The target was a bacterial protein containing a DUF4160 domain, and the sequence studied may represent only one domain of it. The binder was an antibody Fv, with residues numbered sequentially along each chain. None of the designs was made or tested, and all structures and binding effects are predictions.

Target sequence: MPTVLRKNGFRFHFYFADEFEPPHIHVEKGGNGCKFWLQPIGLSRNEGFKQHELNKIYHIIEENHGQLLAAWRTRFGHL

Starting Fv: VH: QVQLQQSGPELVRPGASVKMSCKASGYTFTGYAMHWVKQRPGQALEWIGMIVPDSGGTTLNQKFRGKATLNVDKSSNTAYMQLSSLTSEDSAVYYCARSDDALDYWGQGTTLTVSS VL: DIQMTQSPASLSASVGETVTITCRASENILDALTWYQQKQGKSPQLLVYNTDKLHEGVPSRFSGSGSGTQFSLKINSLQPEDFGGYFCQHDYVKPFTFGGGTKLEVK

A model of the two together, with the target as the first chain:
Amino acid sequence: MPTVLRKNGFRFHFYFADEFEPPHIHVEKGGNGCKFWLQPIGLSRNEGFKQHELNKIYHIIEENHGQLLAAWRTRFGHL
Amino acid sequence: QVQLQQSGPELVRPGASVKMSCKASGYTFTGYAMHWVKQRPGQALEWIGMIVPDSGGTTLNQKFRGKATLNVDKSSNTAYMQLSSLTSEDSAVYYCARSDDALDYWGQGTTLTVSS
Amino acid sequence: DIQMTQSPASLSASVGETVTITCRASENILDALTWYQQKQGKSPQLLVYNTDKLHEGVPSRFSGSGSGTQFSLKINSLQPEDFGGYFCQHDYVKPFTFGGGTKLEVK
């Protein structure tokens, strides 16, 4: 699956199994992972990130929201 | 230990249908998409399509629409592919493969021979 | 559909040599390029995903590189078990097409 965005060591990406879900993004760094919904932006699941890291991820998602939604639409064809 | 165990070889006549299976073990079946891939000697592998077992949702390579049908049985952790209206061009090895970020585990393959 | 052009189609090399296999996409696929190994009579095995990420248990002598439309798999210091088939695949947009493959043979 393509990397949609790299920022501050975070990798923003999709999985194949995301095909039929509402728009979201997976984020990984250093063995930790999380999932954020994109409409609206909100944490769905966290595996190992600390709160200050989740706050950074949230702000990156806000700043790049249009790019992330466009990437979703390109890959899966819906919003 | 992740395993994908495919059904045995098939010898069928032109115009028939065949249904092959892929039984998964060693992981949460509903957490990963299942793909099907065709391999004929001397040719590139072809992506047939995938199914997301949790929703039952499928997406196919347009080349295989009307040829292949994908299903799952979540209670038995088994994926199925049916091929219809068989011709000699359908003679191949067919693989199932699961995915998260890539196709990380593959079944052993099912050989289909379409012969008159 | 995005076409994947893989080269060379066949390659002869000796144990201990370093080889490079290339894959070209007909369109920009970002980093959505995966490499598989397939030995004769066996199913494919994942080597490298997302261009340069090694799958668990893959020896560090394998490395992937590239971006956009041009990608390479490099095998440093070939071992006897490295001879066989190699395929690329993209997973950017459907359908997820494969390259034609490279057969790596012992010289």
């Amino acid at each position: 699956m393509p990397t949609v965005l790299r920022k501050n060591g975070f990798r923003f990406h999709f999985y194949f199994a995301d095909e039929f879900e509402p728009p979201h993004i997976h984020v990984e760094k250093g063995g930790n992972g999380c999932k954020f919904w994109l409409q609206p932006i909100g944490l769905s699941r966290n595996e190992g990130f600390k709160q200050h890291e989740l706050n950074k991820i949230y702000h990156i998602i806000e700043e790049n929201h249009g790019q992330l939604l466009a990437a979703w639409r390109t890959r899966f064809g819906h919003l | 230990q992740v395993q994908l165990q495919q059904s045995g070889p098939e010898l069928v006549r032109p115009g028939a249908s065949v249904k092959m299976s892929c039984k998964a073990s060693g992981y949460t079946f509903t957490g990963y998409a299942m793909h099907w891939v065709k391999q004929r000697p001397g040719q590139a592998l072809e992506w047939i399509g995938m199914i997301v077992p949790d929703s039952g949702g499928t997406t196919l390579n347009q080349k295989f629409r009307g040829k292949a049908t994908l299903n799952v049985d979540k209670s038995s952790n088994t994926a199925y592919m049916q091929l219809s209206s068989l011709t000699s061009e359908d003679s191949a090895v067919y693989y199932c493969a699961r995915s998260d970020d890539a196709l990380d585990y593959w079944g052993q393959g099912t050989t289909l021979t379409v012969s008159s | 559909d995005i076409q994947m052009t893989q080269s060379p189609a066949s390659l002869s090399a000796s144990v201990g040599e370093t080889v490079t296999i290339t894959c070209r996409a007909s369109e920009n696929i970002l980093d959505a390029l995966t490499w598989y190994q397939q030995k004769q009579g066996k199913s494919p095995q994942l080597l490298v995903y997302n261009t340069d990420k090694l799958h668990e248990g893959v020896p560090s002598r394998f490395s992937g590189s590239g971006s956009g439309t041009q990608f390479s798999l490099k095998i440093n210091s070939l071992q006897p078990e490295d001879f066989g088939g190699y395929f690329c695949q993209h997973d950017y947009v459907k359908p997820f097409t494969f390259g034609g493959g490279t057969k790596l043979e012992v010289k």

The site comprised the target's N-terminal residues M1 to T3, the segment from Y15 to E21, and the nearby R11, T74 and R75. In the starting model, side chains from both antibody chains surrounded target F16, while the light chain and heavy CDR-H3 met the N-terminus. Each design was built on the best one so far, the incumbent, and compared with it.

## Design 1

Heavy S55K/D101S gave higher predicted affinity and became the incumbent. In CDR-H3, S101 kept the backbone hydrogen bond to target M1 and the packing on Y15, but lacked the aspartate's salt bridge to R11 and its additional bond to M1. In CDR-H2, S55 had grazed target F20, and K55 found no steady partner. Light L30 and D31 gained contact with target P2, while heavy V52 lost A17. These changes did not clearly explain the gain, but the R11 salt bridge appeared dispensable.

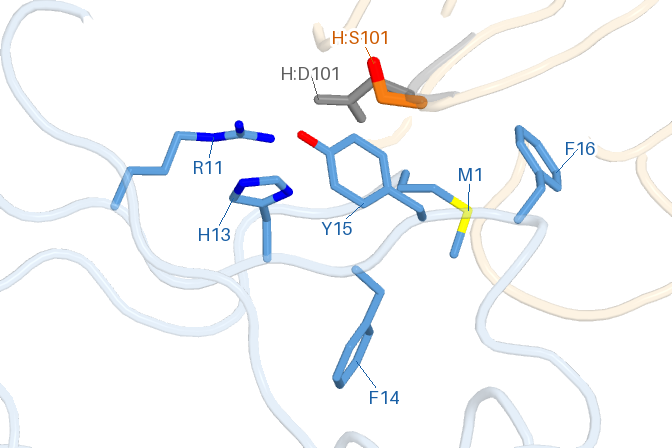
Heavy D101S near target M1, R11, Y15 and F16, with the old side chain in gray, the new one in orange and target residues in blue. Dashes in these pictures mark polar contacts in a single prediction; the text goes by what most predictions agree on, which may be fewer bonds.

## Design 2

Heavy A33R/M50W with light A32L was predicted to weaken binding greatly. The complex could not be modelled reliably. In the incumbent, heavy A33 and M50 lay against target F16, M50 also touched E19, and light A32 rested on P2. All three replacements were larger, so crowding was a plausible cause.

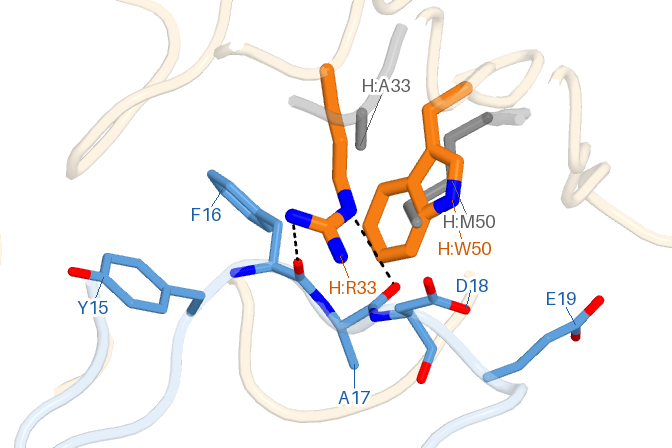
Heavy A33R/M50W with target F16, A17 and E19.

## Design 3

Heavy H35V with light A32Y was computed to be highly unfavorable, leaving the binding orientation uncertain. Heavy H35, in CDR-H1, had formed part of the wall around target F16, which a shorter valine might not reach. Tyrosine at light 32 introduced a large ring where only a methyl group had met target P2. Either could have been responsible.

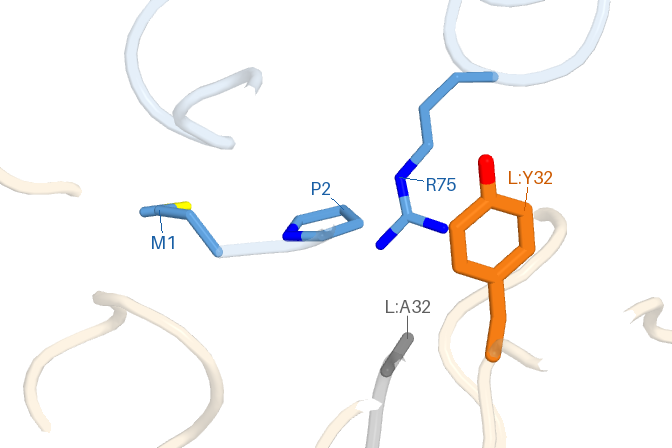
Light A32Y beside target M1, P2 and R75.

## Design 4

Predicted affinity was much lower for light L30F/A32V. Both CDR-L1 residues had packed against target P2, and the mutant yielded no dependable model. The mutations kept the surface hydrophobic while adding bulk, suggesting that shape mattered more around this proline than additional nonpolar area.

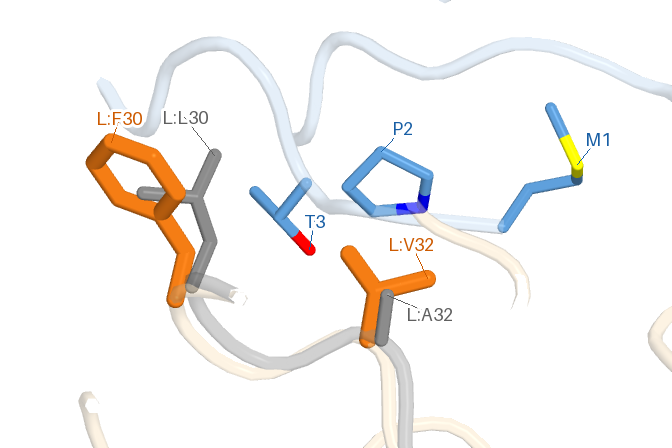
Light L30F/A32V laid onto the incumbent's pose, with target M1, P2 and T3.

## Design 5

Heavy S99D/D100Y with light D31E was predicted to destabilize the complex severely. No clear binding mode emerged. Heavy S99 had contacted target F16, where a carboxylate would be costly to bury, and heavy D100 had packed on Y15 and bonded to the F16 backbone. Light D31 had hydrogen-bonded to target T3, a geometry that the longer glutamate might not reproduce.

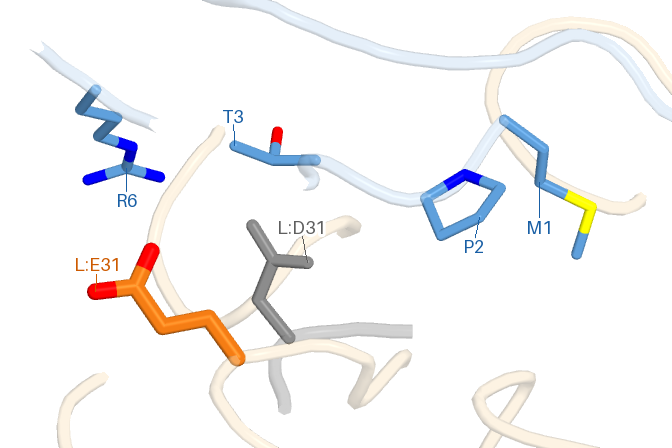
Light D31E near target P2, T3 and R6.

## Design 6

Heavy D100L with light A32F/N50E was predicted to be very damaging, and its placement on the target was unresolved. Light N50, in CDR-L2, had hydrogen-bonded to target T3 and R11. Glutamate might complement the arginine, but it lacks the asparagine's side-chain hydrogen bond donor. The design also added bulk beside target P2 and placed a nonpolar residue beside Y15, so the cause could not be isolated.

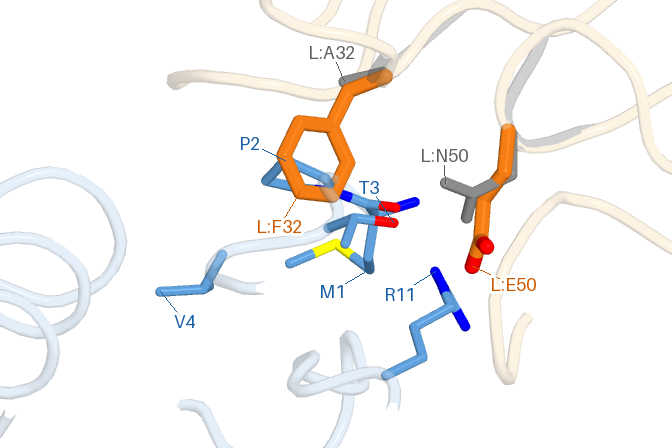
Light A32F/N50E superimposed on the incumbent's pose, with target M1, P2, T3 and R11.

## Design 7

Heavy S99T with light F96L was computed to be strongly unfavorable. Both original residues had touched target F16, and light F96, in CDR-L3, had also packed on R75. Threonine added a branch next to the F16 ring, while leucine removed an aromatic neighbor. With no trustworthy model of the mutant, their effects could not be separated.

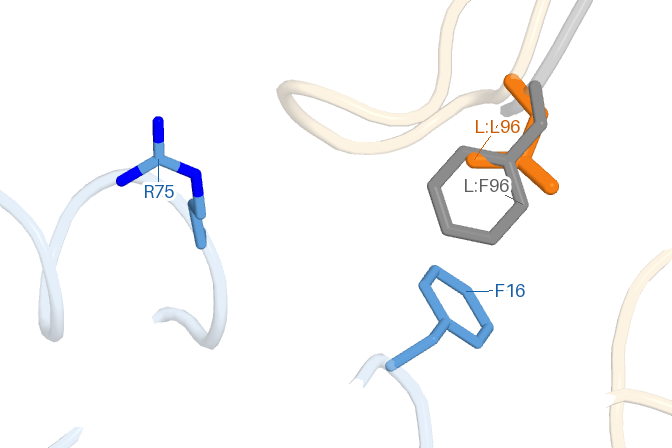
Light F96L with target F16 and R75.

## Design 8

For heavy V52I/S99K with light Y92F, predicted affinity fell sharply. Again the complex was poorly defined. The mutations at heavy 52, beside target F20, and light 92, beside P2, were conservative. Placing a long, charged lysine next to target F16 was more drastic, making S99K the likeliest suspect.

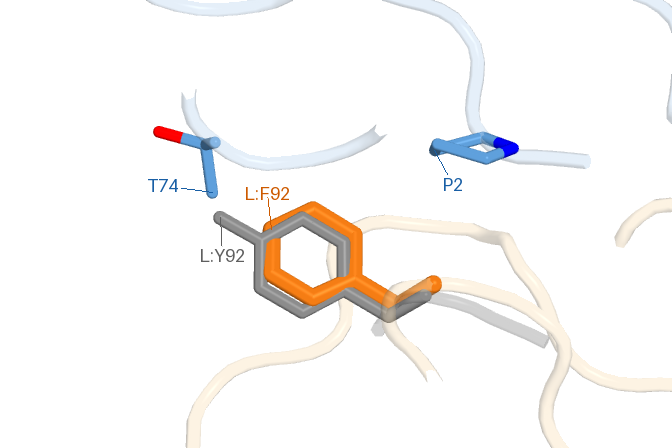
Light Y92F overlaid on the incumbent's pose, near target P2 and T74.

## Design 9

Heavy A33V/T58S was predicted to stabilize the complex, and it replaced the incumbent. V33, in CDR-H1, retained the alanine's contact with target F16 and also reached A17, plausibly filling a small space at the pocket's edge. Position 58 only brushed target F20 with either side chain.

Heavy K55, inherited from design 1, now formed a salt bridge with target E21 and a hydrogen bond to the A17 backbone. These gains may have outweighed the contacts lost between heavy D100 and Y15, light D31 and P2, and light N50 and T3.

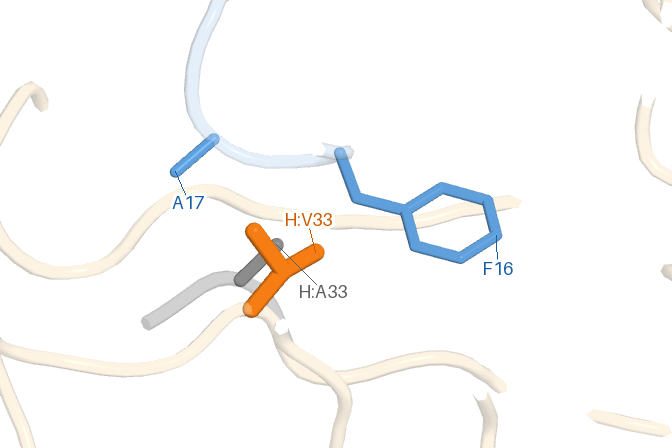
Heavy A33V next to target F16 and A17.

## Design 10

Heavy T59N/D100Y with light K94L was predicted to weaken binding substantially. Heavy Y100 packed on target Y15 but lost the backbone hydrogen bond to F16, and heavy L103 also lost contact with F16. Light L94 removed a positive charge near target R75, at the cost of the lysine's salt bridge to E19. Heavy 59 remained peripheral. The lost polar bonds probably counted for more than the new aromatic contact.

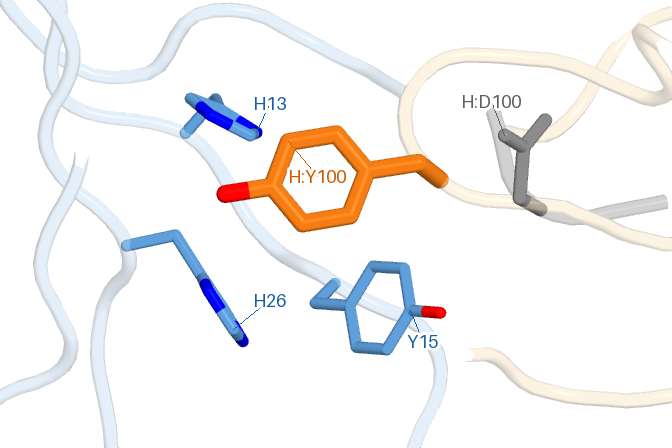
Heavy D100Y with target H13, Y15 and H26.

## Design 11

Heavy D100S/A102Y with light F96L was predicted to be advantageous and was carried forward. Heavy S100 preserved the backbone bond to target F16 and restored packing on Y15. Heavy Y102, like the alanine, hardly engaged F16. Light L96 kept F16 but no longer packed on R75. Heavy V52 regained target A17, and heavy S101 packed against M1.

A small, neutral residue at heavy 100 may have let the loop settle closer, although no mutation could be credited alone. The presence of F96L here also shifted suspicion for design 7 toward S99T.

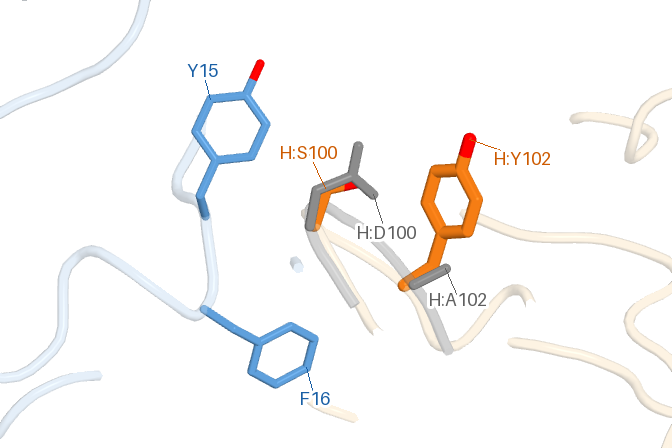
Heavy D100S/A102Y near target Y15 and F16.

## Design 12

Predicted affinity was far lower with heavy M50V/K55I. Methionine had reached target F16 and E19, whereas valine made no persistent contact. I55 packed on target F20 but could supply neither the salt bridge to E21 nor the hydrogen bond to A17. The new hydrophobic contact apparently did not compensate for these losses in CDR-H2.

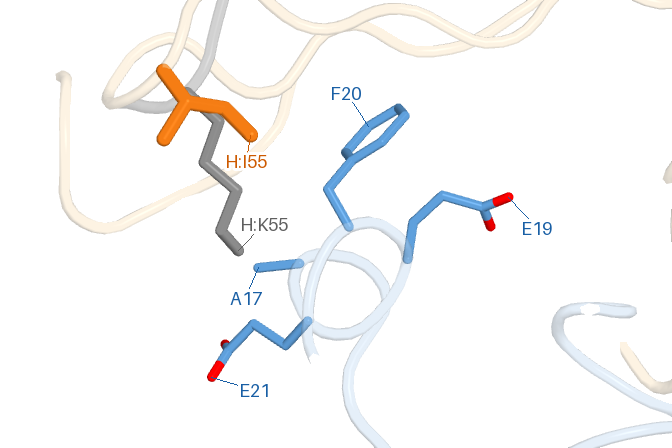
Heavy K55I with target A17, F20 and E21.

## Design 13

Heavy K55S/S99K was predicted to be severely damaging. No credible arrangement of the complex was obtained. Serine removed the charge that had paired with target E21, but the starting Fv had been modelled in complex with that same serine. As in design 8, lysine beside target F16 was therefore the more probable cause.

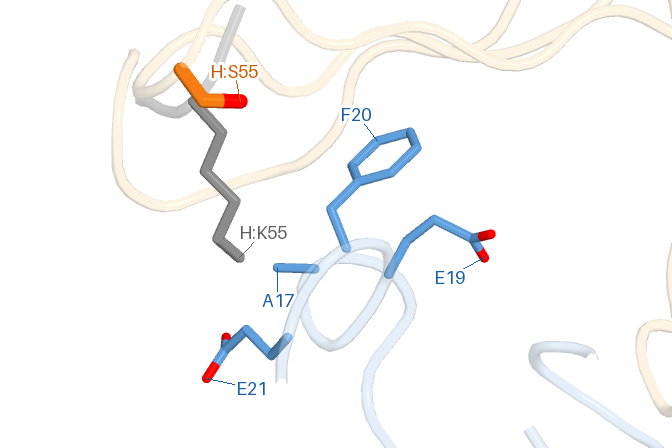
Heavy K55S placed on the incumbent's pose, with target A17, E19, F20 and E21.

## Design 14

Heavy S100W with light Y92G/L96I was predicted to destabilize the complex markedly. Heavy W100 kept the serine's contacts and added target A17, and light I96 still met F16. Light G92 gained a backbone hydrogen bond to target R75 but gave up the tyrosine's packing on P2 and T74.

Although heavy T59 gained a hydrogen bond to target E19, heavy M50 lost F16, heavy V52 lost A17, and light L30 lost P2. This pattern suggested that the interface had shifted and loosened.

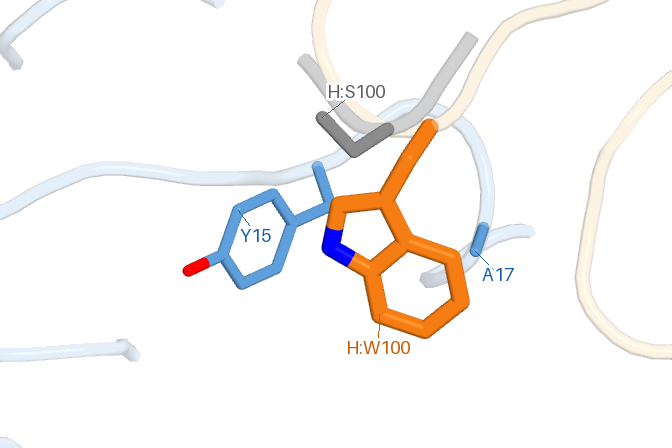
Heavy S100W beside target Y15 and A17.

## Design 15

Heavy K55F with light D91N was computed to be very unfavorable and gave no reliable model. Phenylalanine could not reproduce the lysine's bonds to target A17 and E21. Light D91, in CDR-L3, had packed on target M1 and F16 and hydrogen-bonded to the M1 backbone. Asparagine is similar in size, so the lost negative charge may have mattered near the target's N-terminus.

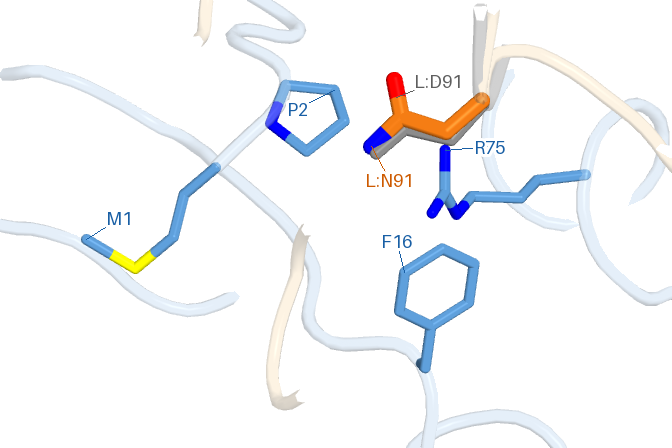
Light D91N with target M1, P2, F16 and R75.

## Requirements of the site

Design 11 was the best overall, with much higher predicted affinity than the starting Fv and a confidently modelled interface. It carried heavy A33V/S55K/T58S/D100S/D101S/A102Y and light F96L.

Final Fv: VH: QVQLQQSGPELVRPGASVKMSCKASGYTFTGYVMHWVKQRPGQALEWIGMIVPDKGGSTLNQKFRGKATLNVDKSSNTAYMQLSSLTSEDSAVYYCARSSSYLDYWGQGTTLTVSS VL: DIQMTQSPASLSASVGETVTITCRASENILDALTWYQQKQGKSPQLLVYNTDKLHEGVPSRFSGSGSGTQFSLKINSLQPEDFGGYFCQHDYVKPLTFGGGTKLEVK

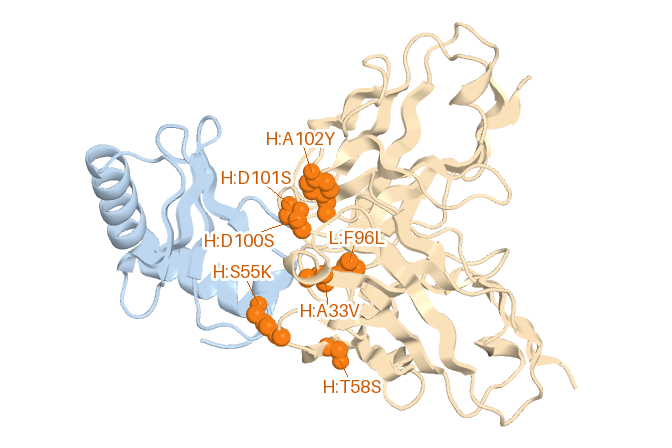
The final complex, with the target in pale blue, the binder in pale orange and side chains that differ from the start as orange spheres.

The predictions favored a close-fitting pocket for target F16, formed by heavy V33, H35, M50, S99 and L103 with light D91 and L96. Small serines at heavy 100 and 101 suited the backbone bonds to target F16 and M1. At the N-terminus, the preferred arrangement had light L30, A32 and Y92 against target P2, with polar light D31, N50 and D91 hydrogen-bonding to T3, R11 and M1. The target's acidic residues were matched by lysines, heavy K55 for E21 and light K94 for E19.

Because mutations were always combined, the cautions are inferences. The predictions argued against enlarging light A32 or heavy S99, placing bulky residues at heavy 100, and changing the length of heavy M50. They also disfavored giving up either lysine's salt bridge or the polar contacts at the target's N-terminus made by the light chain.